The target is a bacterial protein containing a forkhead-associated (FHA) domain. The site considered here is made almost entirely of loops, which present basic side chains beside a run of small, polar residues.

The target sequence is: MAARRGASDDFSSEDAAPASGKHLDPTRAGSVKFGLEEAEESGDHAFHEIVTDIFRIGRDPESNLVLKNDTKTSRRHASIKRQGIRYILQDEGSSNGTLVNGAKITGPVDLKIGDTVTIGSREFKFTRNS

The starting binder is an antibody Fv with the sequence: VH: QVQLQQSGAELARPGASVKLSCKASGYTFTNNILNWVKQRTGQGLEWIGEINPADGYAYYNEKFKGKATLTADKSSSTAYMQLSSLTSEDSAVYFCTRKQQPSLHFHGPRFYWGQGTLVTVSA VL: QAVVTQESALTTSPGETVTLTCRSSTGAITTDDNLNWVQEKPDHLFTGLIGGTTYRIPGVPARFSGSLIGDKAALTITGAQTEDEAIYFCALDYMDEWVFGGGTKLTVL

Numbering is sequential along each chain; residues marked heavy or light belong to the binder, and all others to the target. Every structure and binding change comes from a model's assessment of the predicted interface, not from measurement. A script chooses the replacements and applies them to the incumbent, the best design so far.

In the starting complex, heavy Asp55 forms a salt bridge with target Arg76, light Asp33 with Lys72, and light Asp96 with Arg59 and Arg75. Heavy Tyr57 and Tyr59 lie against target Arg76 and Arg75, respectively, while heavy Lys99 and light Asp93 hydrogen-bond to target Ser95.

The first design combines heavy P102A in CDR-H3 with light D93P in CDR-L3, and the result is a large predicted gain. Light Pro93 gives up the aspartate's hydrogen bond and instead rests against target Ser95 and Asn96, whereas heavy position 102 only grazes the target before and after. The pose shifts: light Thr30 gains a hydrogen bond to Lys72 and light Asn34 bonds to Ser95 and Asn96, while the links from heavy Tyr57 to Asp60 and light Asp96 to Arg59 disappear. This comparison cannot separate the two replacements, and both pass into the new incumbent.

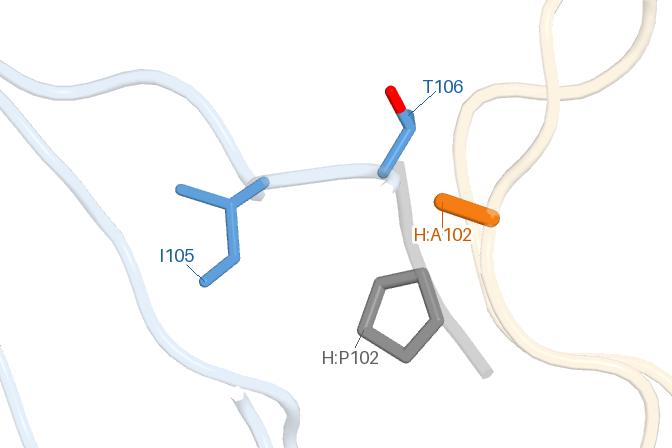
Heavy P102A near target Ile105 and Thr106, with the old binder laid onto the new pose, the old side chain in gray, the new one in orange and target residues in blue. Dashes in these pictures mark polar contacts in a single prediction; the text follows the consensus of the predictions, so the two can differ.

Light T30Q together with light M95L scores level with the incumbent, which is retained. Light Gln30 loses the threonine's hydrogen bond to target Lys72, while the backbone of light Asp32 gains one to Lys104. Light Leu95 reproduces the methionine's packing and backbone hydrogen bonds with Arg59 and Thr71, suggesting that another hydrophobic side chain of similar size can serve here.

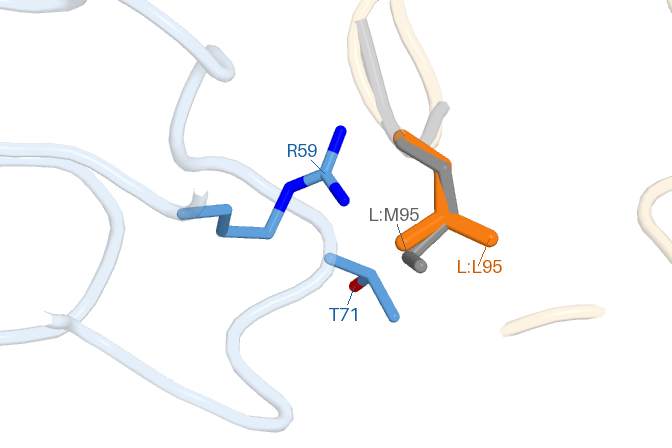
Light M95L beside target Arg59 and Thr71.

With light T30W and light G52D, the binder is predicted to bind more weakly, and neither is kept. In CDR-L2, light Asp52 forms a salt bridge with target Lys104, which the glycine scarcely reaches, and light Asp32 gains another with Lys72. However, light Trp30 lacks the threonine's hydrogen bond, and light Pro93 loses its packing against Asn96. Added charge pairs evidently do not guarantee improvement, although either replacement could be responsible.

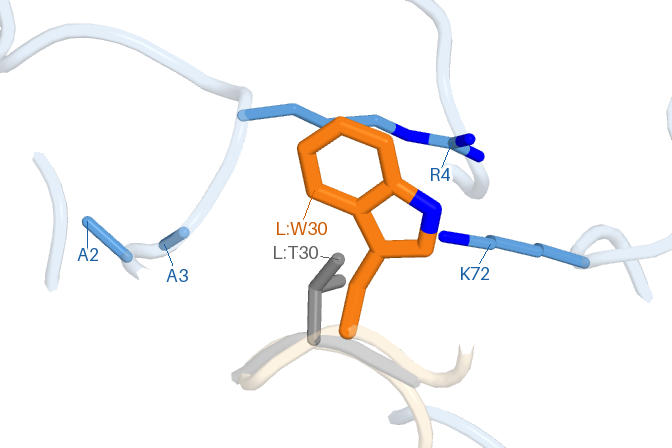
Light T30W with target Lys72, Ala2, Ala3 and Arg4.

Light N34S, in CDR-L1, leaves predicted binding essentially unchanged and is not adopted. The asparagine bonds to the backbone of target Ser95 and lies against Asn96. Serine keeps the bond from its own backbone to Asn96 and trades the other contacts for hydrogen bonds to the Asn96 backbone and to Lys104. One small polar network appears to substitute for another.

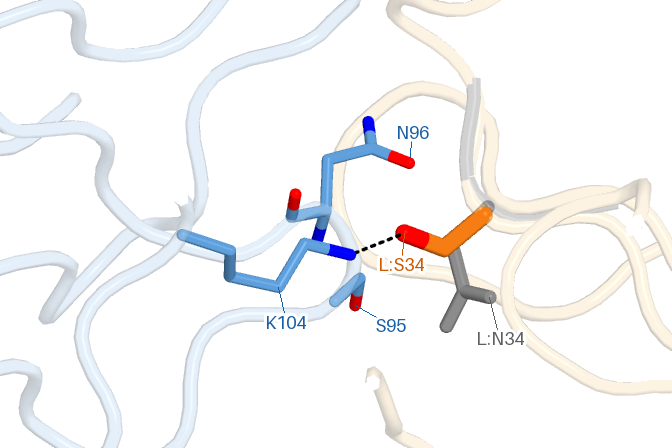
Light N34S among target Ser95, Asn96 and Lys104.

The pairing of heavy Y59S with light M95V scores far below the incumbent and is discarded. The model cannot place this binder reliably, so only the old contacts offer an explanation. Serine removes the CDR-H2 aromatic ring that lies against target Arg75, and valine, which branches close to the main chain, may disturb the backbone bonds from light position 95 to Arg59 and Thr71. Either effect, or both, could account for the loss.

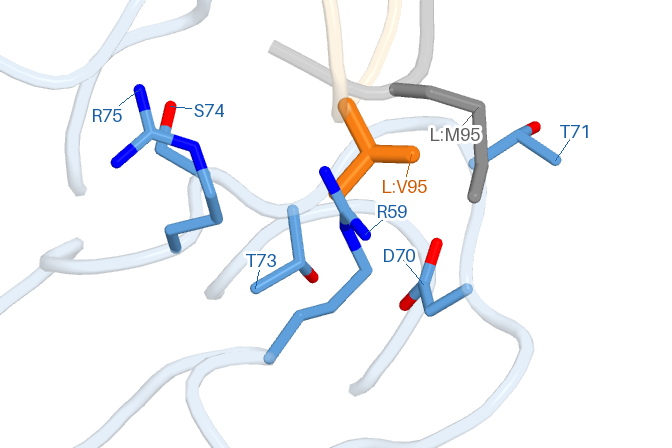
Light M95V laid onto the earlier design's pose, near target Arg59, Thr71, Ser74 and Arg75.

Heavy Q101Y produces neither a predicted gain nor a loss. The CDR-H3 glutamine only brushes target Asp91, Gly93 and Ser94, whereas the tyrosine settles against Gly93. There seems to be room for a ring, but the contact brings no evident benefit, and the glutamine stays.

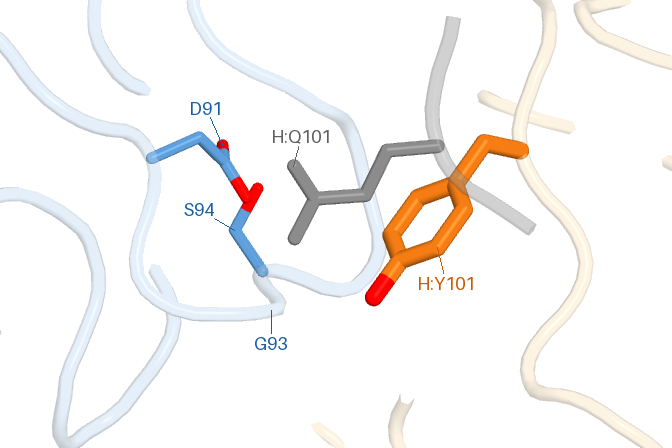
Heavy Q101Y near target Asp91, Gly93 and Ser94, with the old binder laid onto the new pose.

A design carrying light G52S and light D96L is far less likely to bind, by the model, and is set aside. It yields no dependable pose. In the incumbent, light Gly52 hardly meets the target, but light Asp96 hydrogen-bonds to Ser74, Ser95 and the backbone of Arg75, and also pairs with that arginine's charge. Leucine can supply none of these polar interactions. Removal of the carboxylate is therefore the likelier cause, though it is not tested alone.

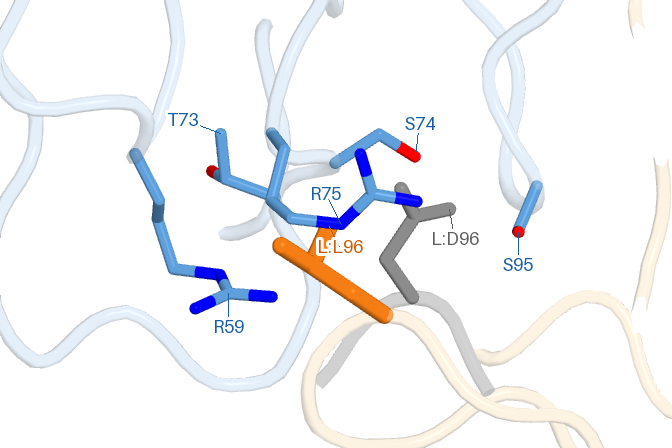
Light D96L laid onto the earlier design's pose, among target Arg59, Thr73, Ser74, Arg75 and Ser95.

On its own, light D33A causes a large predicted loss, so the aspartate remains. Alanine forfeits the salt bridge to target Lys72 and finds no stable contact in its place. The effect spreads: light Thr30 loses its hydrogen bond to Lys72, light Asn34 its backbone bond to Asn96, and light Pro93 its packing against Asn96. This charge pair probably holds CDR-L1 in a position on which neighbouring contacts depend.

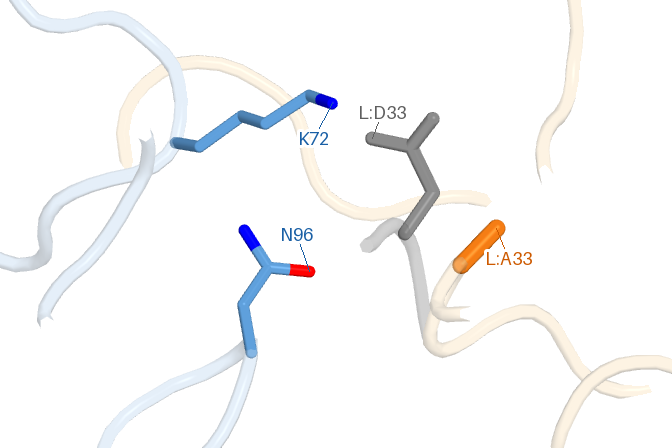
Light D33A with target Lys72 and Asn96.

At the adjacent position, light D32E scores about the same as the incumbent and is not carried forward. The longer glutamate reaches target Lys72 to form a salt bridge, where the aspartate only skims Lys72 and Asn96. Because light Asp33 already pairs with this lysine, a second acidic partner may have little to add.

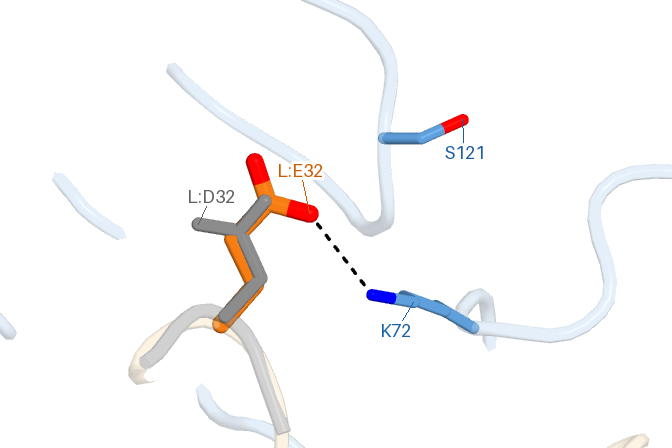
Light D32E with target Lys72 and Ser121.

Combining heavy A102P with light D32S makes no appreciable difference to predicted binding, and the incumbent stands. The restored proline, like the alanine, sits at the fringe of target Ile105 and Thr106. Light Ser32 hydrogen-bonds to Lys72, which suggests that this binder position does not require a negative charge.

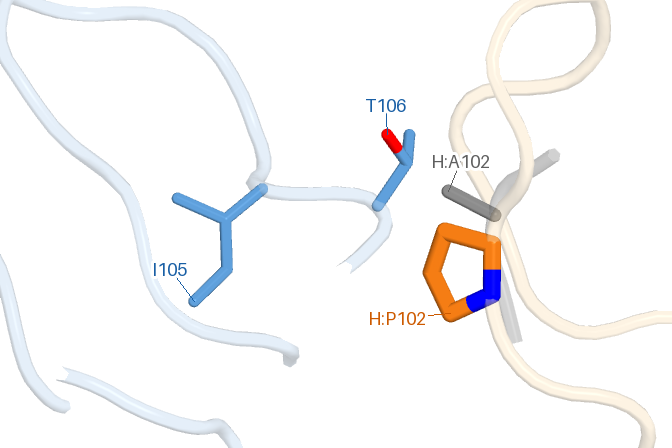
Heavy A102P beside target Ile105 and Thr106.

Heavy A102P alone also scores on a par with the incumbent, which keeps its alanine. The proline makes only glancing contact with target Thr106, and light Asn34 loses its packing against Asn96 at no apparent cost. Since this design differs from the start only by light D93P, it assigns the earlier gain to that replacement. Proline may help by stiffening CDR-L3, or by removing a charge that is costly to bury against Ser95.

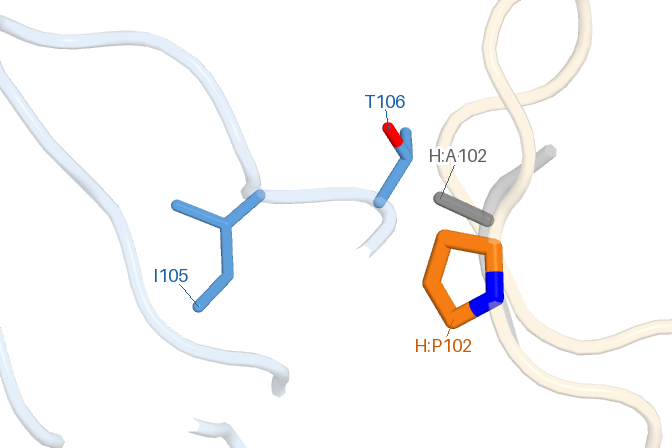
Heavy A102P as a single replacement, with target Ile105 and Thr106.

Light P93H is predicted to bind much more weakly and is dropped. The proline fits against target Ser95 and Asn96, but with histidine the model settles on no trustworthy arrangement. The larger side chain may crowd this target loop, and it also releases proline's constraint on the backbone. That both aspartate and histidine fare far worse is consistent with a preference for a compact, rigid, nonpolar residue.

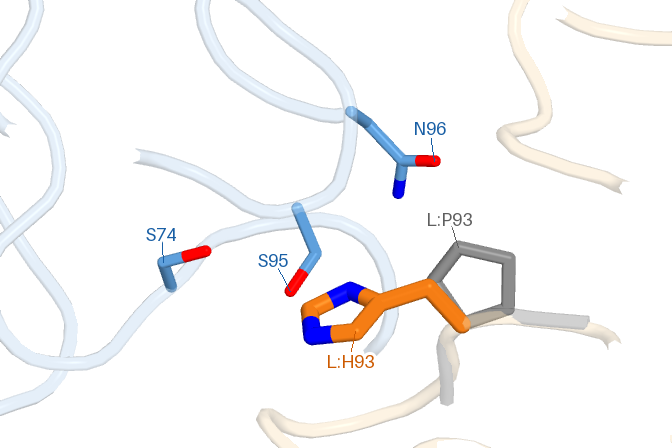
Light P93H laid onto the earlier design's pose, near target Ser74, Ser95 and Asn96.

When heavy A102P is joined by heavy S103G, predicted binding holds steady, and neither is adopted. Heavy Pro102 now lies against target Gly97 and Lys104, while heavy Gly103, like the serine before it, stays at the margin near Thr106. This stretch of CDR-H3 appears able to rearrange its contacts with little consequence.

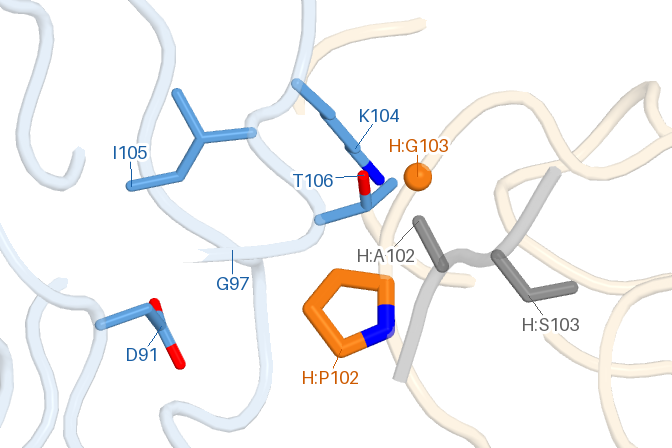
Heavy A102P and S103G with target Asp91, Gly97, Lys104, Ile105 and Thr106.

Light M95D scores below the incumbent, so methionine is retained. The aspartate preserves the packing and backbone bonds with target Arg59 and Thr71, and the contact that disappears lies elsewhere, between light Thr30 and Lys72. The local contacts thus do not explain the result. Given that leucine is tolerated, one plausible reading is that a carboxylate pays to shed water here without gaining a salt bridge to Arg59.

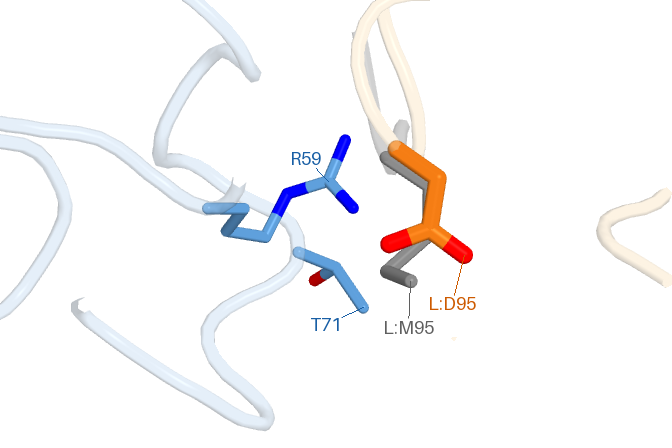
Light M95D beside target Arg59 and Thr71.

Heavy Y59D and light G52Q together give a predicted loss and are not kept. Heavy Asp59 still lies against target Arg75 but forms no salt bridge, while light Gln52 packs against Lys104 and hydrogen-bonds to it. The pose shifts, bringing heavy Lys99 onto Ser95 and costing light Asn34 its packing against Asn96. A broad tyrosine ring may suit the arginine better than a short acid does, or light position 52 may favor glycine; the design cannot distinguish these possibilities.

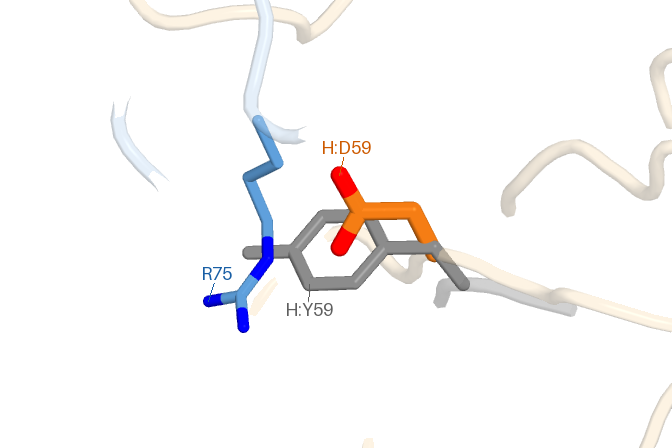
Heavy Y59D beside target Arg75.

Heavy I33H, in CDR-H1, makes the design more likely to bind, by the model, and it becomes the incumbent. Isoleucine scarcely reaches target Gly93, whereas histidine rests against it. Glycine leaves its backbone exposed, and a flat imidazole ring plausibly covers that surface better than a branched aliphatic group.

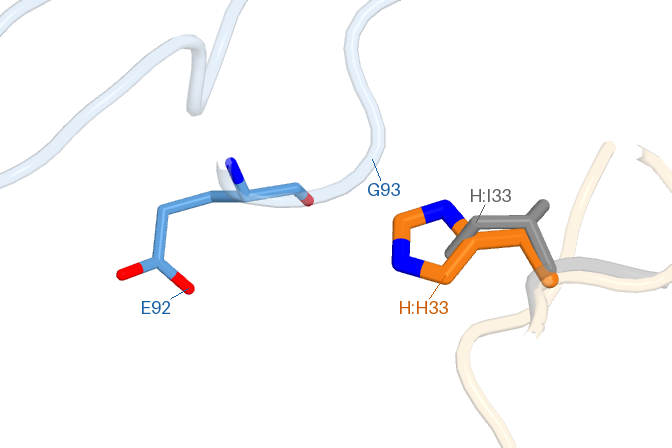
Heavy I33H with target Glu92 and Gly93.

Light D32G with light N34Y scores far below this incumbent, and both are rejected. Light Tyr34 spreads across target Ser95, Asn96, Gly97 and Lys104 and keeps its backbone bond to Asn96, but lacks the asparagine's bond to the Ser95 backbone. Meanwhile, light positions 32 and 33 both lose their packing against Lys72. Tyrosine's bulk or glycine's flexibility may unsettle CDR-L1 in a way that serine at either position does not.

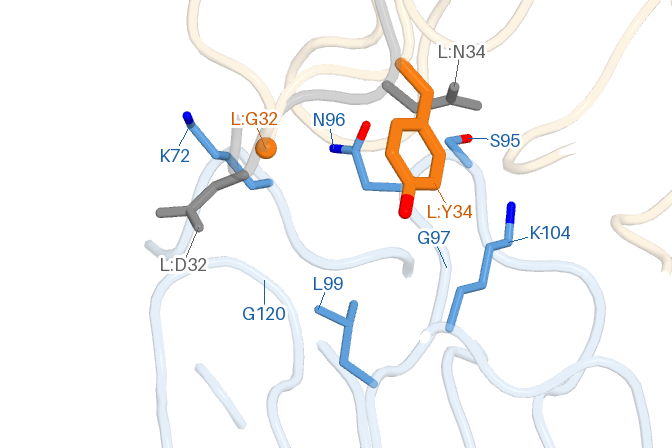
Light N34Y and D32G with target Lys72, Ser95, Asn96, Gly97 and Lys104.

The best design overall carries heavy I33H, heavy P102A and light D93P. It is predicted to bind far more tightly than the start, although its modelled interface is only moderately confident.

Its sequence is: VH: QVQLQQSGAELARPGASVKLSCKASGYTFTNNHLNWVKQRTGQGLEWIGEINPADGYAYYNEKFKGKATLTADKSSSTAYMQLSSLTSEDSAVYFCTRKQQASLHFHGPRFYWGQGTLVTVSA VL: QAVVTQESALTTSPGETVTLTCRSSTGAITTDDNLNWVQEKPDHLFTGLIGGTTYRIPGVPARFSGSLIGDKAALTITGAQTEDEAIYFCALPYMDEWVFGGGTKLTVL

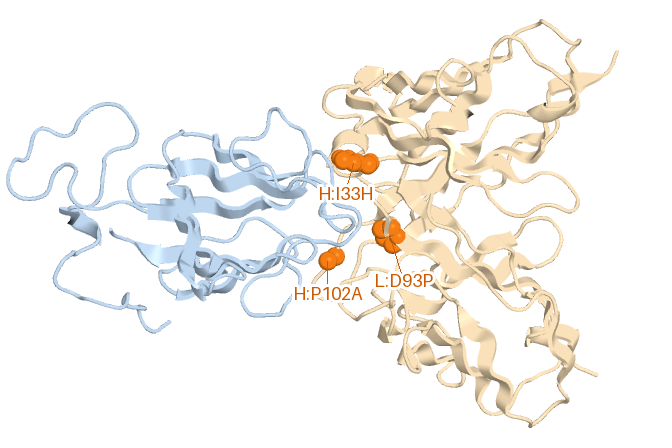
The whole final complex, with the target in pale blue, the binder in pale orange and the side chains that differ from the start as orange spheres.

Taken together, the predictions favor a binder that meets this target's basic residues with precisely placed acids and fits closely against its loop from Gly93 to Asn96. The clearest evidence supports aspartate at light 33 for Lys72, proline at light 93 against Ser95 and Asn96, and histidine at heavy 33 over Gly93. Light 95 does best with a hydrophobic residue such as methionine or leucine beside Arg59 and Thr71. Paired replacements suggest, less firmly, keeping aspartate at light 96 for Ser74, Arg75 and Ser95, tyrosine at heavy 59 against Arg75, a small polar residue at light 34 and glycine at light 52.

Heavy positions 101 to 103 tolerate the replacements tried, and light 32 accepts glutamate or serine. The predictions disfavor removing the anchoring acids, placing histidine at light 93 or aspartate at light 95, and possibly putting large aromatics at light 30 or 34. Although the site is basic, extra acids bring no predicted gain in these designs, so the placement of a charge appears to matter more than the total.